# Tuning a minibinder against a DUF3892 protein

The target was a DUF3892 domain-containing protein from Burkholderiales, and the sequence used may be just one domain of it. The binding site spanned several strands and a neighboring helix, with a hydrophobic patch bordered by acidic and polar side chains.

Target sequence: MAVYLQCVAKRMRGGYKHEHIHILWWVQVVDGKPTNETGFSTKEQLIDFVESSGPHALWCPAAKPGQPGAWVGVQTLGRKKYLQAYRDGRPTEDLLGLPDK

Starting binder, 64 residues: SDREIGEGLKRFLRIFFLIAAAQGRRPDEAVLERILRRFEREVGDEEVQREVREFYRRQLEAAA

Here is the predicted structure of the unmutated complex.
Amino acid sequence: MAVYLQCVAKRMRGGYKHEHIHILWWVQVVDGKPTNETGFSTKEQLIDFVESSGPHALWCPAAKPGQPGAWVGVQTLGRKKYLQAYRDGRPTEDLLGLPDK
Amino acid sequence: SDREIGEGLKRFLRIFFLIAAAQGRRPDEAVLERILRRFEREVGDEEVQREVREFYRRQLEAAA
């Protein structure tokens, strides 16, 4: 049984870059299928979640149609951490493509 | 509202425990405690804080 959260929307605070993602809305996915369990969490909660739950805990759909999505990891810049989607070991812009709420 | 934030955190905590169980492990209690302490600094309603802590305690017991 594979369980992860799928990103569905975002709220930005203080700017337009990955470090300015403040909240993500999510849906629980079980064995590849979304369930009725939805919610939202702060960047700090999700960083802790990803760091403790592993590299396949938080998924982001592709910003561009026809592309695969990306798993969300934690990037460090100086003393700050932020959420960053990765595909094939490389950063993507998929998180910034999420609908704003 | 503080109530809505508390309910959201309880839902998130439930997912946290579910994913750990699906991975065949216990959740990292130090990480969960950090999440709770941050929540308590940001949400001042003591009744909401108590409800979330009680919910967390019950989740820990169920996972034991």

All structures and outcomes here were computed, and none was checked experimentally.

The binder's first helix laid Phe12, Ile15, Phe16, Leu18 and Ile19 across a patch including target Val3, Leu5, Trp26 and Phe49. Its second helix faced target Glu44 and Asp48. Each variant was compared with its parent, the best design up to that point.

## The hydrophobic patch and its rim

When I19A and I35Q were modeled together, the complex was strongly destabilized. Binder Ile19 had touched target Val3, Tyr4 and Phe49, but alanine reached only Phe49. Binder Gln35 stayed against target Asp48, adding a hydrogen bond to it and a contact with Gln45. Those additions apparently did not offset the pair's costs.

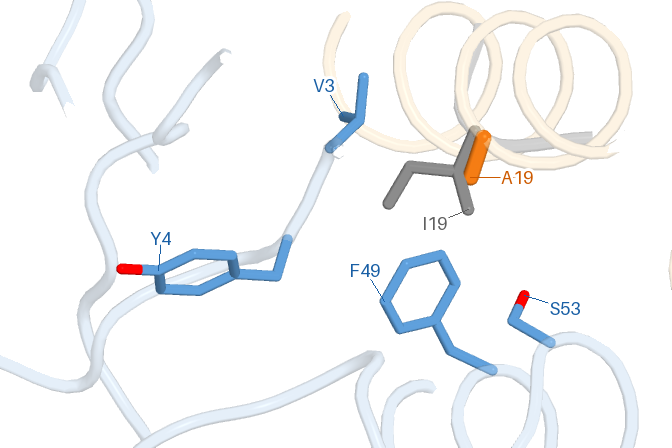
I19A beside target Val3, Tyr4 and Phe49, with the old side chain gray, the new one orange and target residues blue. Each close-up shows one of several predicted models, with close polar atoms joined by dashes; a bond that most other predictions lack is treated as absent in the text.

With R11H and F16Y in place, predicted binding was much worse. Binder His11 settled on target Trp26, which arginine had only grazed. However, binder Tyr16 kept target Phe49 while losing Ser52, and binder Phe12 lost target Ser41 and Leu46. The added hydroxyl may have shifted the helix, though neither substitution was tested alone.

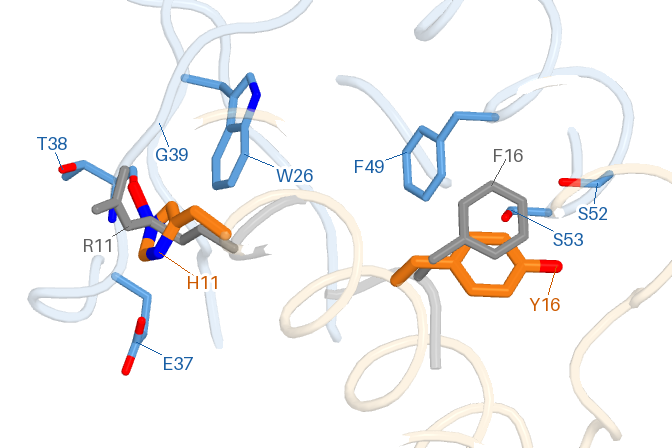
R11H and F16Y with target Trp26, Glu37, Phe49 and Ser52.

Per the model, binding after Q23M and R25L fell far below the parent's. Binder Gln23 had hydrogen-bonded to the backbone of target Ser53, and binder Arg25 to target Ser53 and the Ser52 backbone. Methionine and leucine side chains cannot donate such bonds, which probably left this end of the interface loose.

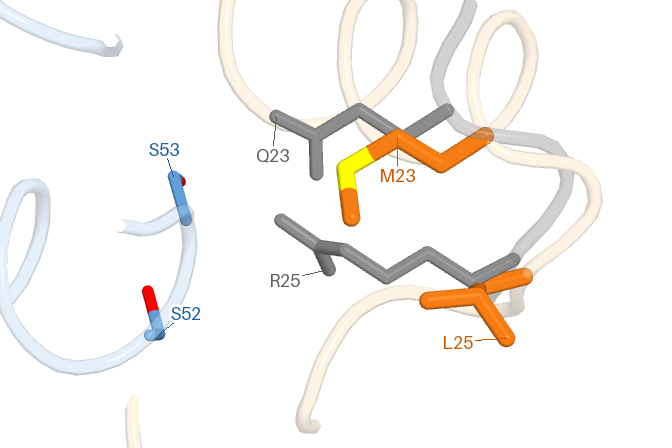
Q23M and R25L near target Ser52 and Ser53.

## The acidic edge and adjoining surface

With R38L, the modeled association deteriorated sharply. Binder Arg38 had rested against target Glu44 and formed a salt bridge with Asp48, whereas leucine found no lasting contact. Binder Ile35 also lost target Asp48. A long, positive side chain seemed to suit this acidic edge.

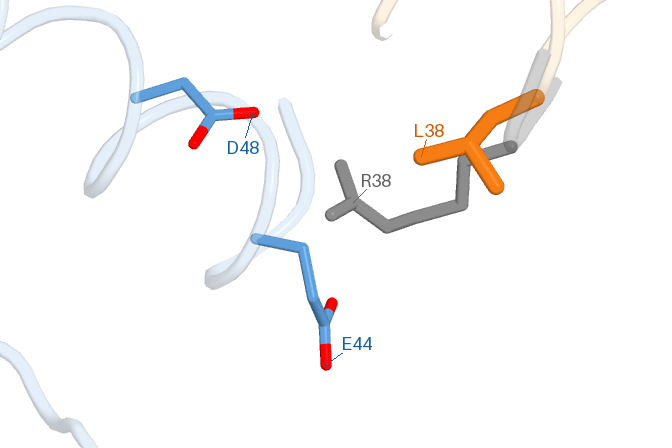
R38L with target Glu44 and Asp48.

When R34P was applied, contact with the target was expected to weaken greatly. Binder Arg34 had supplied another salt bridge to target Asp48. Proline removed that charge and likely distorted the second helix, but the binder could not be placed reliably enough to tell.

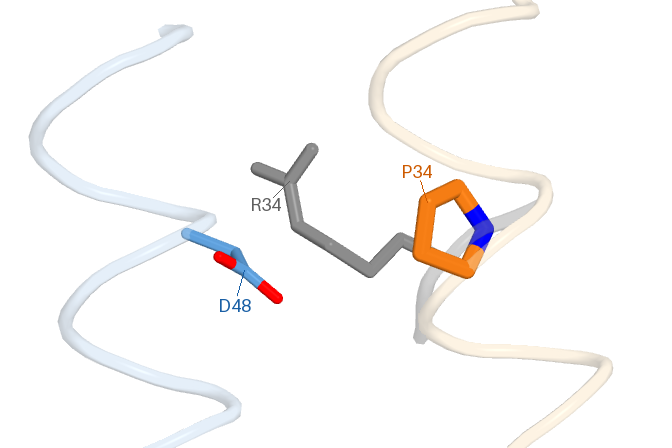
R34P with target Asp48.

Under I19A alone, predicted affinity went down. Binder position 19 again lost target Val3 and Tyr4, suggesting that alanine was too short to span the site. The drop was smaller than with I35Q included, so that substitution had probably carried its own cost.

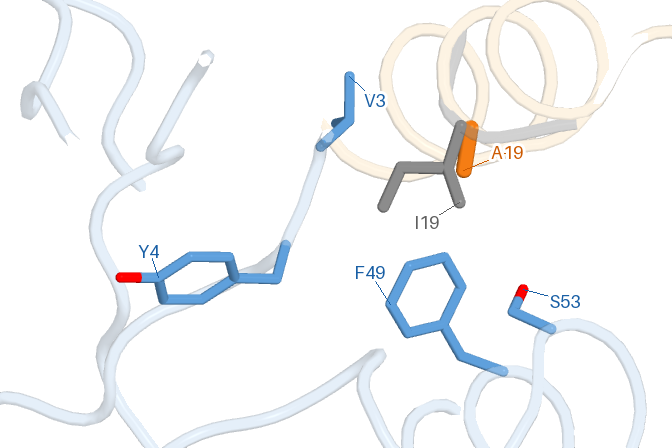
I19A with target Val3, Tyr4, Phe49 and Ser53.

When L9Q and R34N were modeled, the complex was greatly destabilized. Binder Gln9 gained a hydrogen bond to target Gln45, but binder Asn34 only brushed target Asp48. The missing salt bridge was a plausible cause, consistent with the proline result, although L9Q may have contributed.

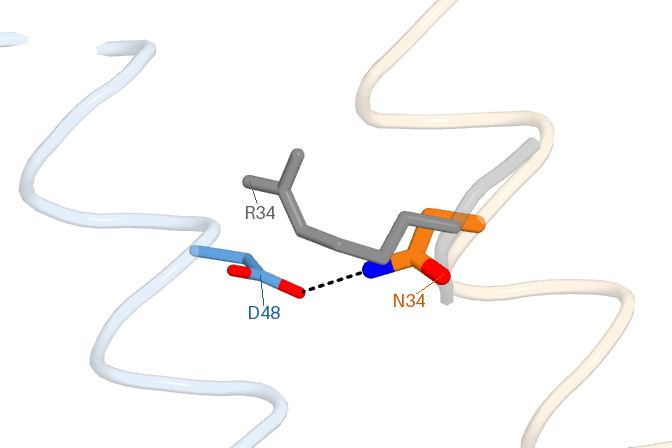
R34N next to target Asp48.

With I35D in place, the binder was predicted to bind less well. Like isoleucine, the aspartate lay against target Asp48, but it brought two negative charges together. Repulsion was the likely penalty.

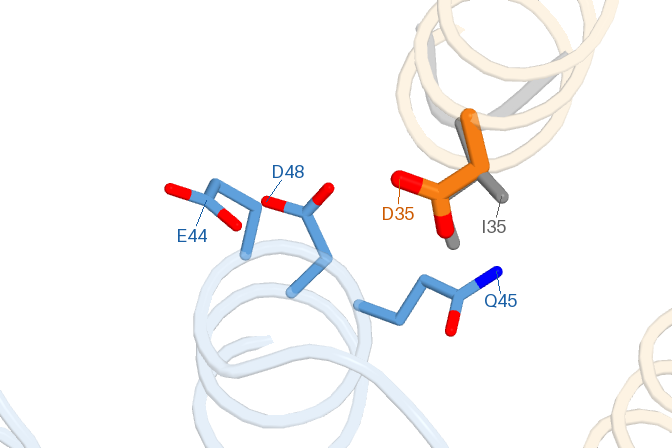
I35D with target Glu44, Gln45 and Asp48.

## Around target Phe49

Per the model, binding dropped steeply after F16H and Q23I. In the parent, binder Phe16 covered target Phe49 and Ser52, while binder Gln23 bonded to the target backbone. The variant had no dependable bound arrangement. Making a greasy position polar and a polar one greasy may have spoiled both interactions.

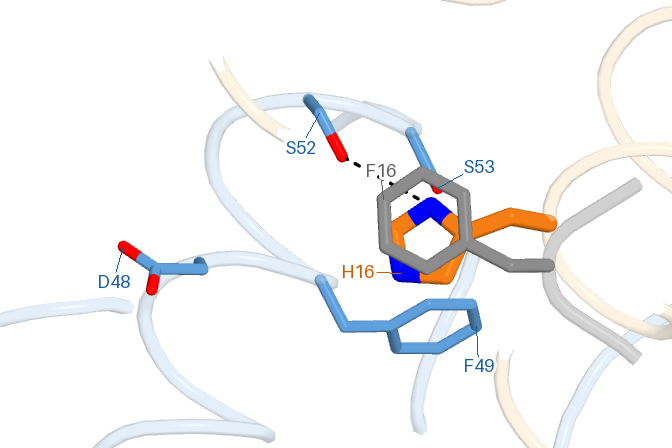
F16H with target Asp48, Phe49, Ser52 and Ser53.

With F12G, the computed association deteriorated severely. Binder Phe12 had nestled among target Trp26, Ser41, Gln45, Leu46 and Phe49, and without it the binder's placement became uncertain. Glycine presumably emptied the center of the interface and may also have loosened the helix.

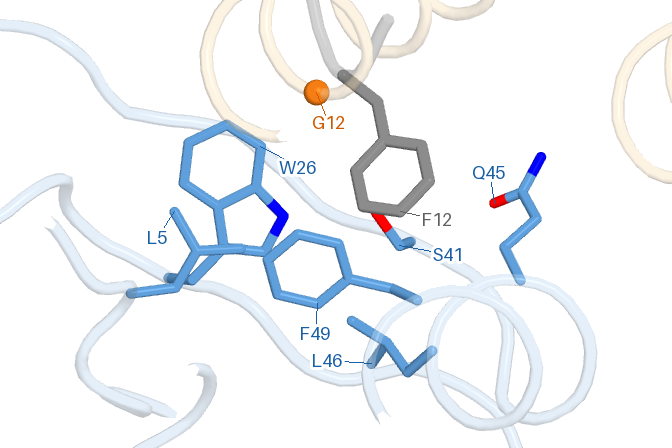
F12G with target Trp26, Ser41, Gln45, Leu46 and Phe49.

When I19K was applied, contact with the target was predicted to strengthen. Binder Lys19 gave up target Tyr4 but kept Val3 and Phe49, reached Ser53 and Ala57, and hydrogen-bonded to the backbones of Val3 and His56. Its hydrocarbon stem apparently did much of isoleucine's job, while its amine added bonds unavailable to isoleucine or alanine. This variant became the parent.

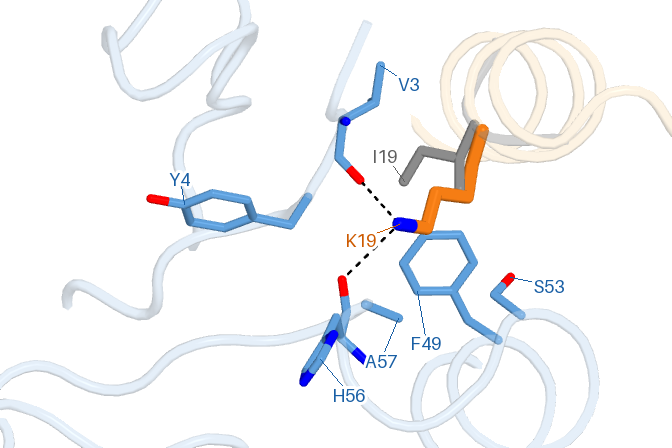
I19K among target Val3, Phe49, Ser53, His56 and Ala57.

## Along the target's strands

Under I15T and L18F, predicted affinity went up. Binder Thr15 retained only target Leu5, losing Trp26, Gln28 and Phe49. Binder Phe18 kept leucine's contacts with target Met1 and Val3 and added Gln28 and Val30. The ring's wider coverage may have outweighed the losses, but the effects were not separated. Both substitutions were carried forward.

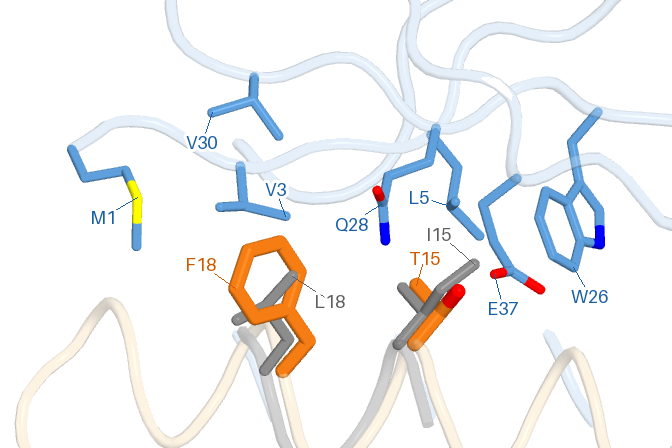
I15T and L18F with target Met1, Val3, Leu5, Trp26, Gln28 and Val30.

When A22W was modeled, the complex was heavily destabilized. Binder Ala22 had touched only target Val3. Tryptophan also reached Met1 and Val30, while binder Phe18 lost target Met1. The two rings may have competed for room, though the contacts alone did not explain so large a drop.

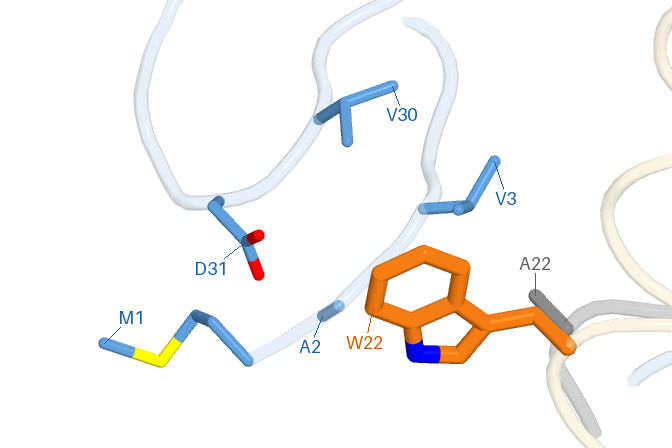
A22W near target Met1, Val3 and Val30.

With F18E and K19A in place, predicted binding was far poorer. Binder Glu18 traded the ring's broad packing for a hydrogen bond to target Gln28. Binder Ala19 lost the backbone bonds and kept only target Phe49. Alanine had already fared badly there, so glutamate's share of the damage was unclear.

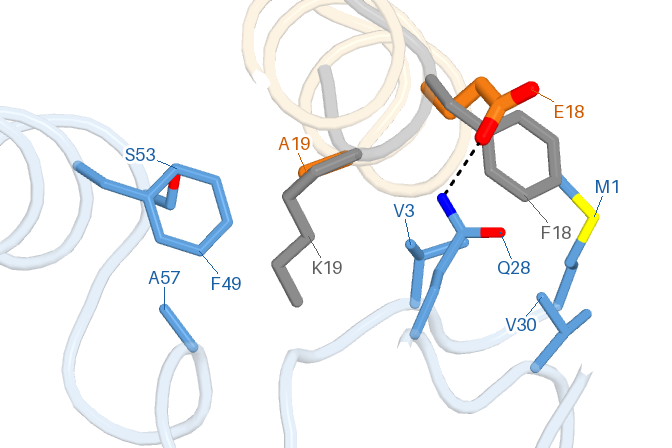
F18E and K19A with target Val3, Gln28, Val30 and Phe49.

Per the model, binding after G8A and T15V moved upward. Binder Ala8 rested on target Phe40, which glycine had scarcely reached. Binder Val15 kept target Leu5 and added Trp26 and Phe49, while binder Phe12 gained target Leu5 and Trp26. Swapping threonine's hydroxyl for a methyl plausibly suited this nonpolar surface, and alanine may have steadied the helix. Both were kept, and their separate effects remained unknown.

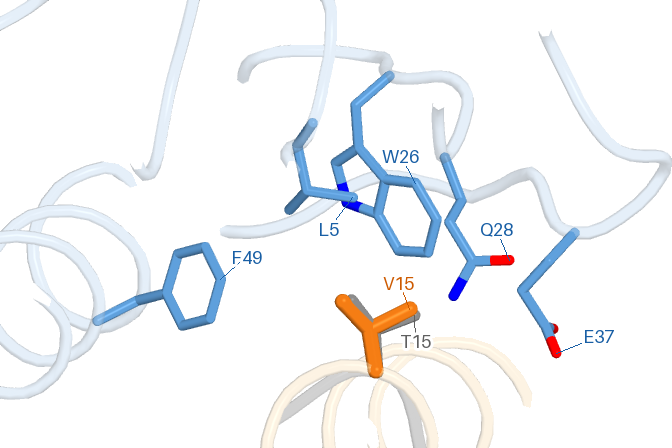
T15V with target Leu5, Trp26 and Phe49.

With F16I and F18T, the modeled association seemed to hold about level. Binder Ile16 kept target Phe49 but lost Ser52, and binder Thr18 kept only target Val3. New contacts elsewhere may have compensated, including binder Phe12 with target Leu46 and binder Val31 with target Ser52. The parent was retained.

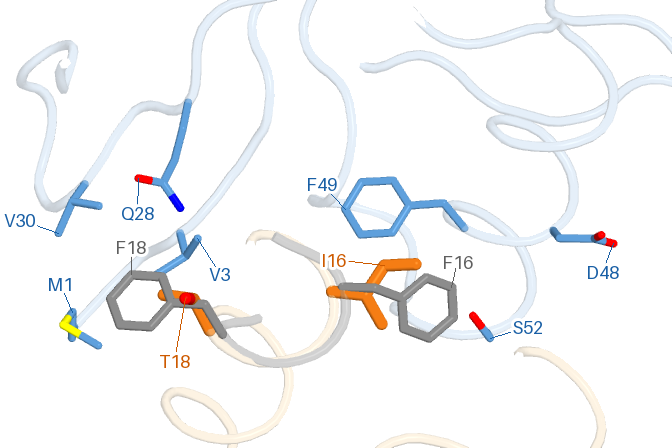
F16I and F18T with target Met1, Val3, Gln28, Phe49 and Ser52.

## The whole interface

The best design carried G8A, I15V, L18F and I19K. It ranked far above the start and had a confidently predicted interface.

Final sequence: SDREIGEALKRFLRVFFFKAAAQGRRPDEAVLERILRRFEREVGDEEVQREVREFYRRQLEAAA

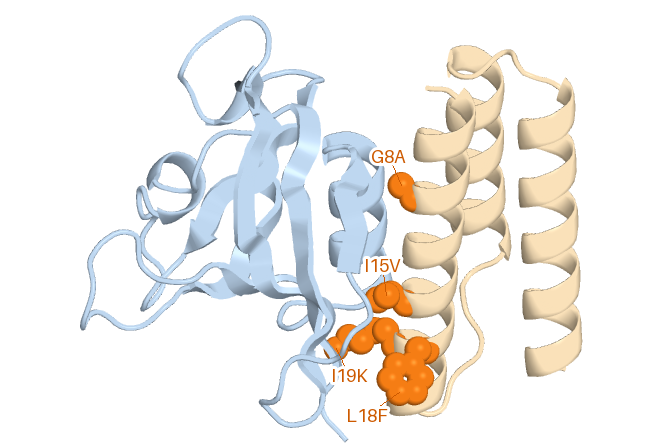
The final complex, with the target pale blue, the binder pale orange and side chains that differ from the start as orange spheres.

The predictions favored a hydrophobic center built around binder Phe12, facing target Leu5, Trp26 and Phe49. Binder Val15 and Ala8 worked well as a pair, the latter reaching target Phe40. Binder positions 16 and 18 held phenylalanine but tolerated isoleucine and threonine together, so rings did not appear essential there. Binder position 19 did best with lysine, long enough both to pack and to bond to the target backbone.

At the rim, the predictions favored hydrogen-bond donors at binder positions 23 and 25, facing target Ser52 and Ser53. Opposite target Asp48, they favored binder Arg34 and Arg38, with nonpolar Ile35 alongside. The binder changes they argued against were stripping the side chain at 12, shortening 19 to alanine, putting tryptophan at 22, placing a negative charge at 35, and giving up either salt bridge to target Asp48.